Design review of a minibinder against an Rv2258c-like winged helix domain

A tyrosine on a target helix, flanked by charged side chains, met a helix from each half of the starting binder as well as its loops. The target was the S-adenosylmethionine-dependent methyltransferase Rv2258c-like winged HTH domain-containing protein, possibly just one domain of it, and the binder had 82 residues. All structures and binding effects described here were computed, not measured.

Target sequence: MDAKKVEACVDRLFNAMNAGMSCLNLYVGHRLGLFQALADAGSATSHDISHRAGTVERYVREWLECMTAGRYLTHDADSELLSLPEEHTAALLAPDSPSSAIGVMGWVPSFASVAVLPIENPQSRFYRLNP

Starting binder and initial baseline: SERLRNLKEIVKTPRDAFAVRMQAFENLAIGPEGDDQVDDNDPDVQELRRLGRELFATSDPKLAGELLPKVVELIIKVMKVN

The predicted pose of the binder on its target:
Amino acid sequence: MDAKKVEACVDRLFNAMNAGMSCLNLYVGHRLGLFQALADAGSATSHDISHRAGTVERYVREWLECMTAGRYLTHDADSELLSLPEEHTAALLAPDSPSSAIGVMGWVPSFASVAVLPIENPQSRFYRLNP
Amino acid sequence: SERLRNLKEIVKTPRDAFAVRMQAFENLAIGPEGDDQVDDNDPDVQELRRLGRELFATSDPKLAGELLPKVVELIIKVMKVN
């Protein structure tokens, strides 16, 4: 039993769960127009962003924390301004953005509830997605 | 917020990043009562909190899969200004 190999696998597990959480928050952000509000504002407070998007600031505040932790946004502690870097705006909001698939990713947990995959058949999908 | 100001010091490992994300999601779904921006008597807020608490309490992946999409759609609904 190599403890370093166990820890590396645990880190991979947390990174997978982090990606899943990011998909949920990206979905919320797209549904509420929060990325567009950030792009339009340039740099803005949580109150400015929520006002632009017609959303309740208390909840946007939590969303902003998650997005900043995921490094999608930058936060200046002195001014409390949040911004969406120009490169991130292009990646998230371009017509050919990978975010066009995020609607499907927002339904991944729903697939789990109605299409519980048998553990005894773990090969069914992952081997077809091998890069 | 205090967590925004200190994120670089808090998030050093994948486990830490997950803990921050889970706390933010829990705050989004459940959140403290008595916030003056949130109507604690709104039926959608009450339902969101009920389902959110159940989601965070369960270890059953089937139940979690049933609850999560409902929680997400309620989050979207309550985040919009009426």

The first design combined Arg21→His, Ala24→Tyr and Val78→Trp in the binder and was predicted to bind worse. Arg21 had hydrogen-bonded to target Asn18 and Ser22, whereas the shorter histidine only rested against Asn18 and Met21. Tyr24 spread over target Glu62, Glu65 and Cys66, and Trp78 stayed on that central tyrosine, Tyr59. Either the lost bonds or the added bulk may have been responsible.

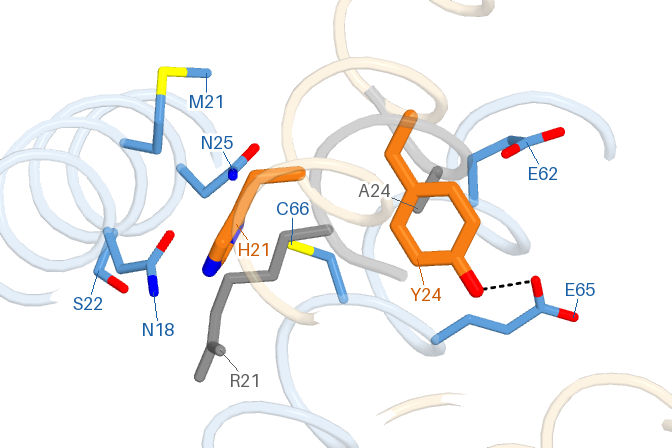
Arg21→His and Ala24→Tyr near target Asn18, Ser22 and Glu62, with old side chains gray, new ones orange and target residues blue. Here and below, any dashes link polar atoms that lie close in one sampled model; the text goes by what most predictions agree on, which may be fewer bonds.

Arg5→Gln with Val81→Leu left predicted binding about the same. Gln5 gave up a salt bridge to target Glu80, while new hydrogen bonds formed elsewhere to target His75. Leu81 kept valine's backbone bond to target Gly54, an interaction that needs no particular side chain.

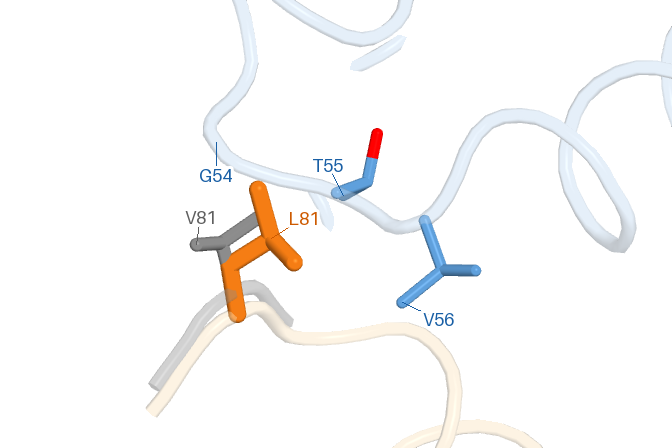
Val81→Leu beside target Gly54, Thr55 and Val56.

Gly65→Ile, Ile76→Trp and Met79→Leu together brought a large predicted loss. Ile76 had nestled against target Tyr27, Val28, Arg31 and Leu32, and Met79 against target Val28, Leu32, Tyr59 and Val60, while Gly65 had made little contact. The altered binder could not be placed reliably, so its contacts were unknown. This mostly hydrophobic patch may not have accommodated the new shapes, but no single substitution could be blamed.

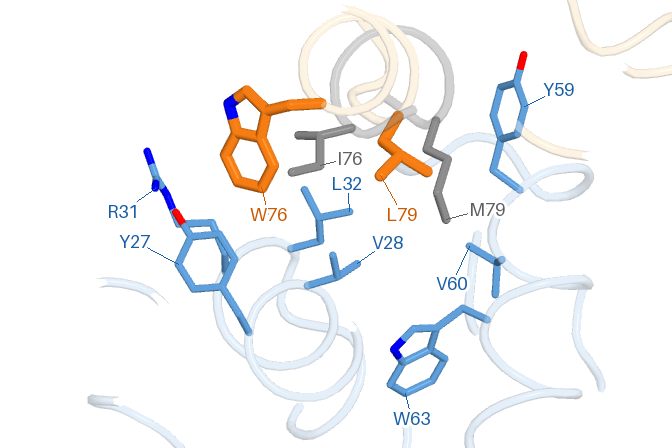
Met79→Leu and Ile76→Trp among target Tyr27, Val28, Leu32 and Tyr59.

Pro14→Val with Leu28→Trp was disfavored by the calculation. Trp28 reached beyond leucine's target partners, Tyr59 and Glu62, to Asn25, Val28 and Trp63. However, the binder shifted, and position 14 traded target Asp11, Phe14, Asn15 and Asn18 for Val10. Binder Arg3 also lost its salt bridge to target Glu65, suggesting that richer local packing did not repay the wider disruption.

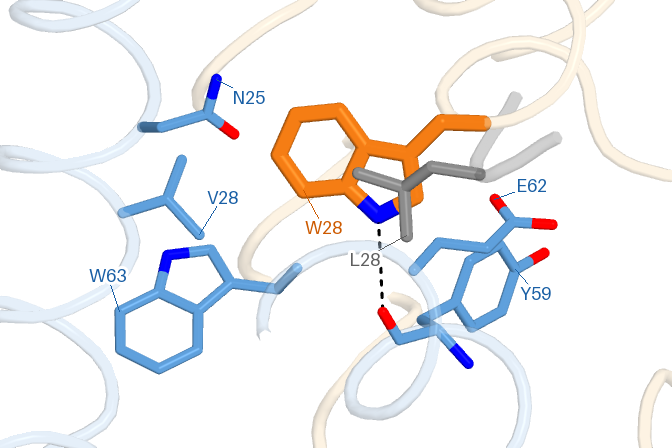
Leu28→Trp with target Asn25, Val28, Tyr59, Glu62 and Trp63.

A design carrying Arg5→Lys, Glu66→Lys and Val81→Ile was predicted to bind much like the baseline. Lys5 preserved the positive charge and the salt bridge to target Glu80, and position 66 had no lasting contact either way. Ile81 lay along target Gly54, Thr55 and Val56 as valine had.

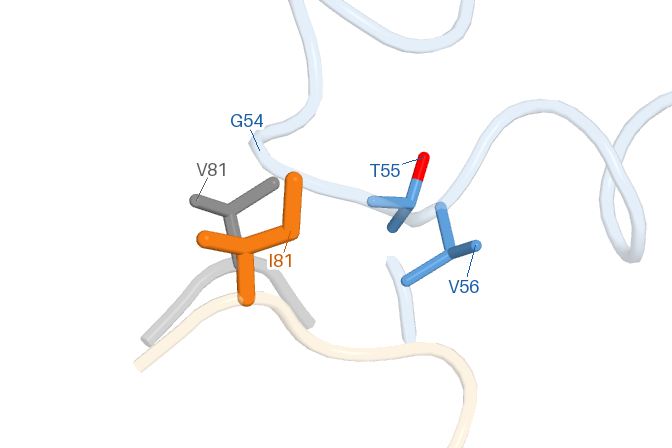
Val81→Ile next to target Gly54, Thr55 and Val56.

Ala24→Val, Ile76→Met and Val81→Gln made no clear difference to the prediction. Methionine, flexible and hydrophobic, retained all of isoleucine's partners. Val24 settled against target Glu62 and Cys66, and Gln81 added a hydrogen bond to the backbone of target Thr55, while binder Arg21 lost its bond to target Asn18.

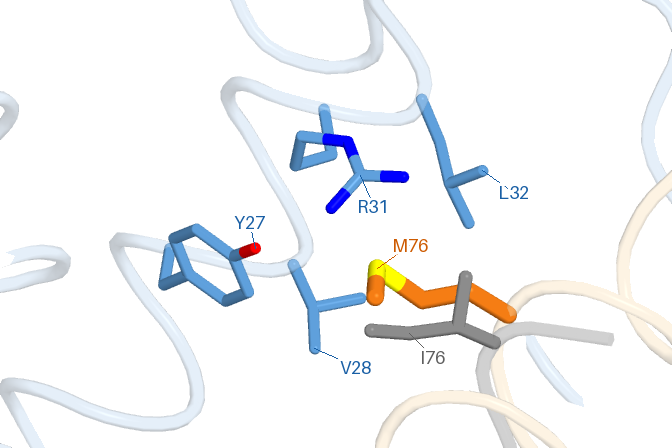
Ile76→Met against target Tyr27, Val28, Arg31 and Leu32.

Phe18→Trp with Asp35→Glu was also neutral in the calculation. The larger ring still covered target Phe14, Met17 and Met21 and now leaned on Asn18, which again lost its hydrogen bond from binder Arg21. Glu35 maintained the salt bridge to target Arg58, so both positions kept their basic chemistry.

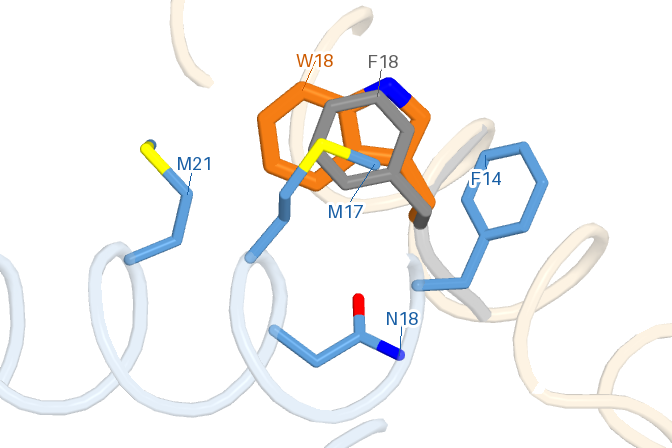
Phe18→Trp with target Phe14, Met17, Asn18 and Met21.

Leu7→Ala with Asp36→Pro was predicted to bind better and became the baseline. Leu7 had rested on target Thr68 and Ala69, whereas alanine only grazed Glu65 and Ala69, and position 36 made no steady contact before or after. The contacts did not explain the gain, although proline may have stiffened its loop.

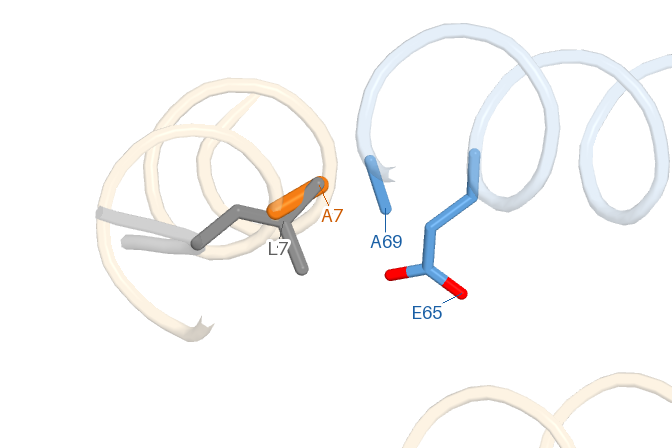
Leu7→Ala near target Glu65 and Ala69, with the old binder laid onto the new pose.

Lys8→Gly and Arg21→Gln gave a predicted gain, and both were carried forward. Glycine gave up lysine's hydrogen bond to the backbone of target His75. In this baseline Arg21 had merely lain against target Asn18 and Met21, and glutamine hydrogen-bonded to Asn18 while staying on Met21. A neutral amide may have suited this partly polar spot, though its effect was not isolated.

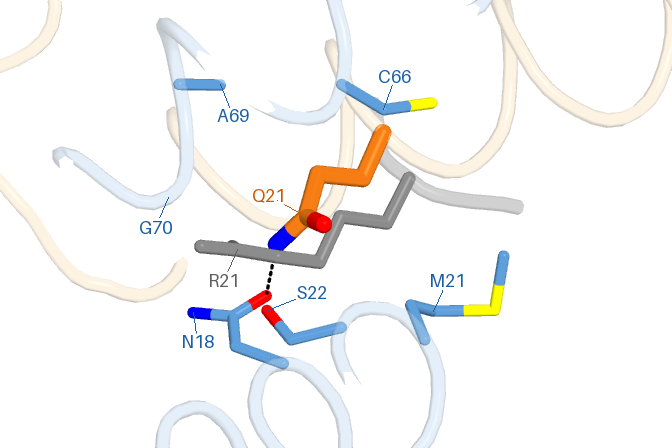
Arg21→Gln among target Asn18, Met21, Ser22 and Cys66.

With Pro14→Lys and Ala17→Val, predicted binding held level. Lys14 formed a salt bridge to target Asp11 but lost proline's contact with target Phe14. Val17 closed onto target Asn18 and Ala69, which alanine had scarcely reached. These changes may have offset one another, and neither was kept.

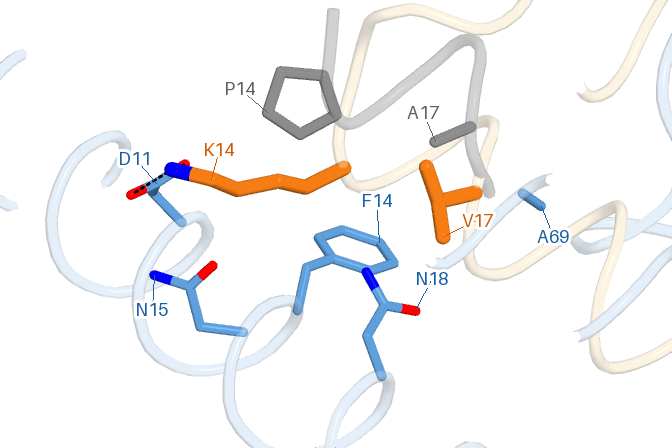
Pro14→Lys and Ala17→Val with target Asp11, Phe14, Asn18 and Ala69.

Arg5→Tyr with Ile76→Gln produced a predicted loss. Arg5 was by then only marginally engaged, and tyrosine lay against target Ala77. Gln76 kept target Val28 and Arg31 but let go of Tyr27 and Leu32, and binder Glu73 lost its bonds to target Tyr27 and Arg31. A polar amide probably fitted poorly where isoleucine and methionine had both served.

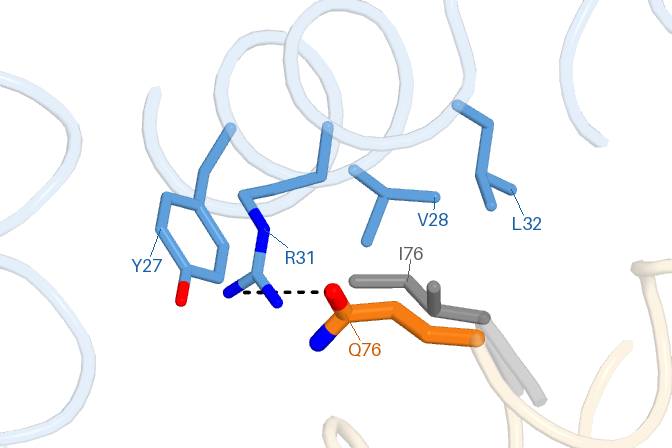
Ile76→Gln beside target Tyr27, Val28, Arg31 and Leu32.

The combination of Ala17→Gln, Gly31→Pro and Val38→Ile was favored by the calculation and became the baseline. Gln17 filled space against target Asn18 and Ala69, Pro31 made a new contact with target Tyr59, and Ile38 kept valine's place on target Arg58 and Tyr59. Binder Ala7 and Gln21 also gained hydrogen bonds, to target Arg71 and the Asn18 backbone respectively. Val17 had made similar contacts in a neutral design, which hinted at a role for the loop substitutions without proving one.

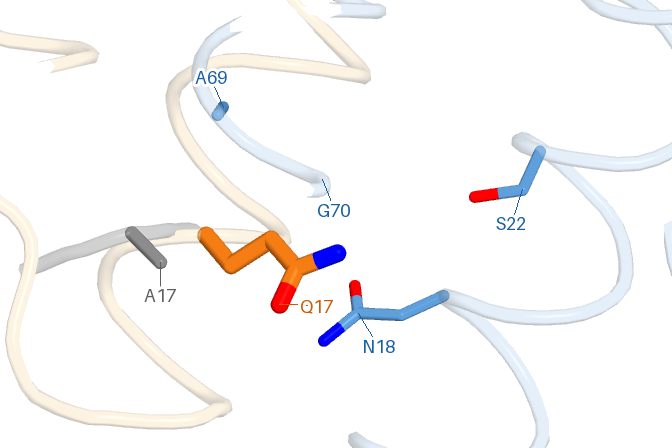
Ala17→Gln near target Asn18, Ser22, Ala69 and Gly70.

Leu4→Ile and Glu26→Lys left the prediction essentially unchanged. Isoleucine, similar in size and character to leucine, held target Leu64, Glu65 and His75 but no longer reached Leu82. The charge reversal at position 26 involved no stable target contact.

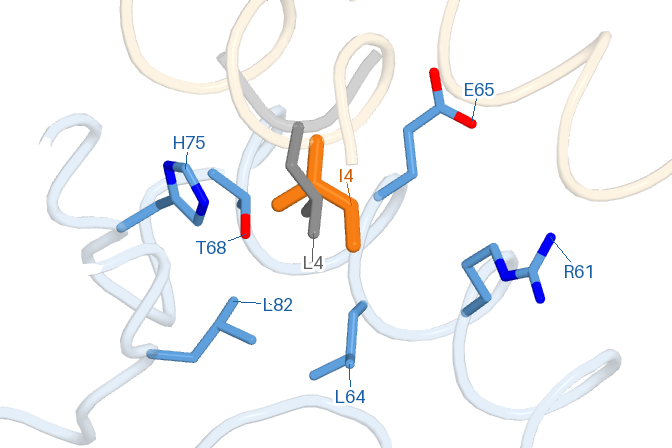
Leu4→Ile among target Leu64, Glu65, His75 and Leu82.

Leu4→Arg, Ala7→Asn and Arg15→Gln yielded neither a predicted gain nor a loss. Arg4 kept leucine's partners and added a salt bridge to target Glu65, along with hydrogen bonds. Asn7 lost alanine's hold on target Thr68, Ala69 and Arg71, possibly cancelling any benefit. Gln15 remained on target Phe14.

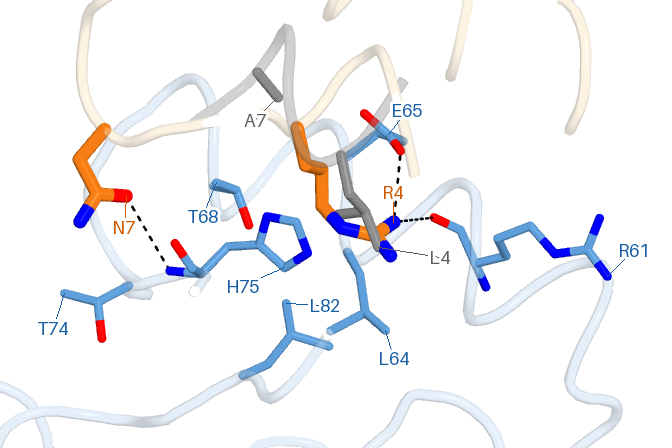
Leu4→Arg and Ala7→Asn with target Arg61, Glu65, Thr68 and His75.

The design with Phe18→Leu and Glu73→Asn was predicted to bind worse. Leu18 still touched target Phe14 and Met17, but the shorter, uncharged Asn73 lost the hydrogen bond to target Tyr27 and the salt bridge to target Arg31. That loss seemed the likelier cause, although removing the aromatic ring could have contributed.

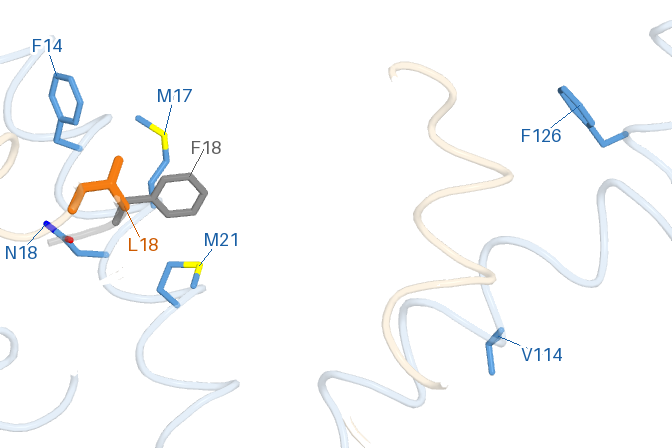
Phe18→Leu beside target Phe14, Met17, Asn18 and Met21.

Leu4→Arg with Ala19→Arg came out about even with the baseline in the calculation. This time Arg4 retained only target His75, position 19 stayed unengaged, and binder Arg3 no longer lay against target Glu65. Arg3 also left the like charge of target Arg58, which may have compensated.

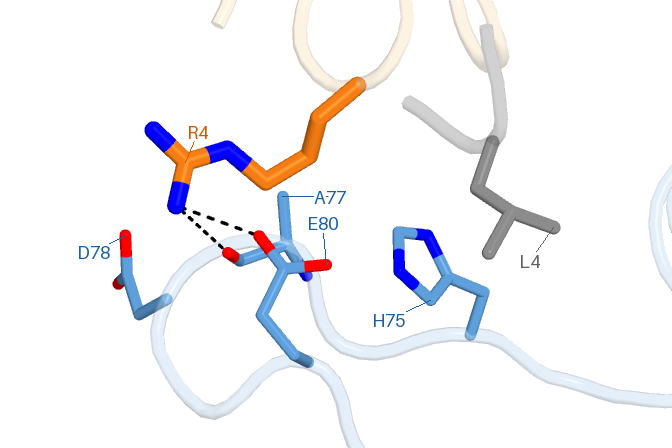
Leu4→Arg near target His75, Ala77 and Glu80, with the old binder laid onto the new pose.

The best design overall carried Leu7→Ala, Lys8→Gly, Ala17→Gln, Arg21→Gln, Gly31→Pro, Asp36→Pro and Val38→Ile. It was predicted to bind far better than the start, with a confidently modelled interface.

Final binder: SERLRNAGEIVKTPRDQFAVQMQAFENLAIPPEGDPQIDDNDPDVQELRRLGRELFATSDPKLAGELLPKVVELIIKVMKVN

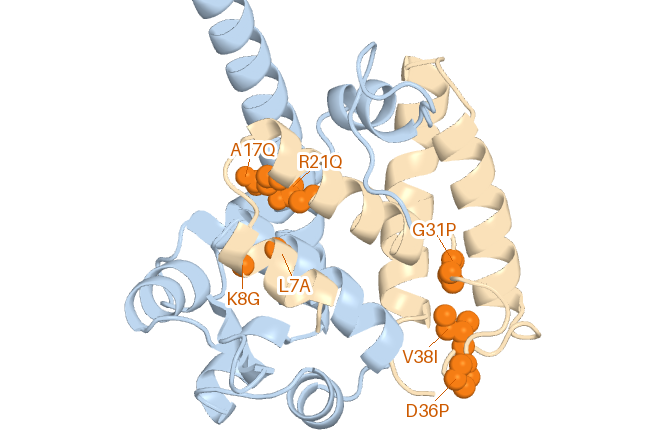
The final complex, with the target pale blue, the binder pale orange and side chains that differ from the start as orange spheres.

Taken together, the predictions favored hydrophobic binder residues around target Tyr59 and the adjoining Val28 and Leu32: Leu28, Pro31, Ile38, Val78, Met79, and isoleucine or methionine at 76. They favored acids at binder 73 and 35, facing target Arg31 and Arg58. Along target Phe14, Asn18 and Met21, the preferred binder offered an aromatic ring at 18 and glutamines at 17 and 21. Small residues at 7 and 8 and proline at 36 accompanied predicted gains, while position 4 and the backbone-bonded position 81 tolerated varied side chains.

The calculation disfavored designs that put a polar or very bulky residue at binder 76, removed the acid at 73, or introduced large aromatics at 24, 28 or 78. Each of those substitutions came with others, so these cautions remained inferences from combinations.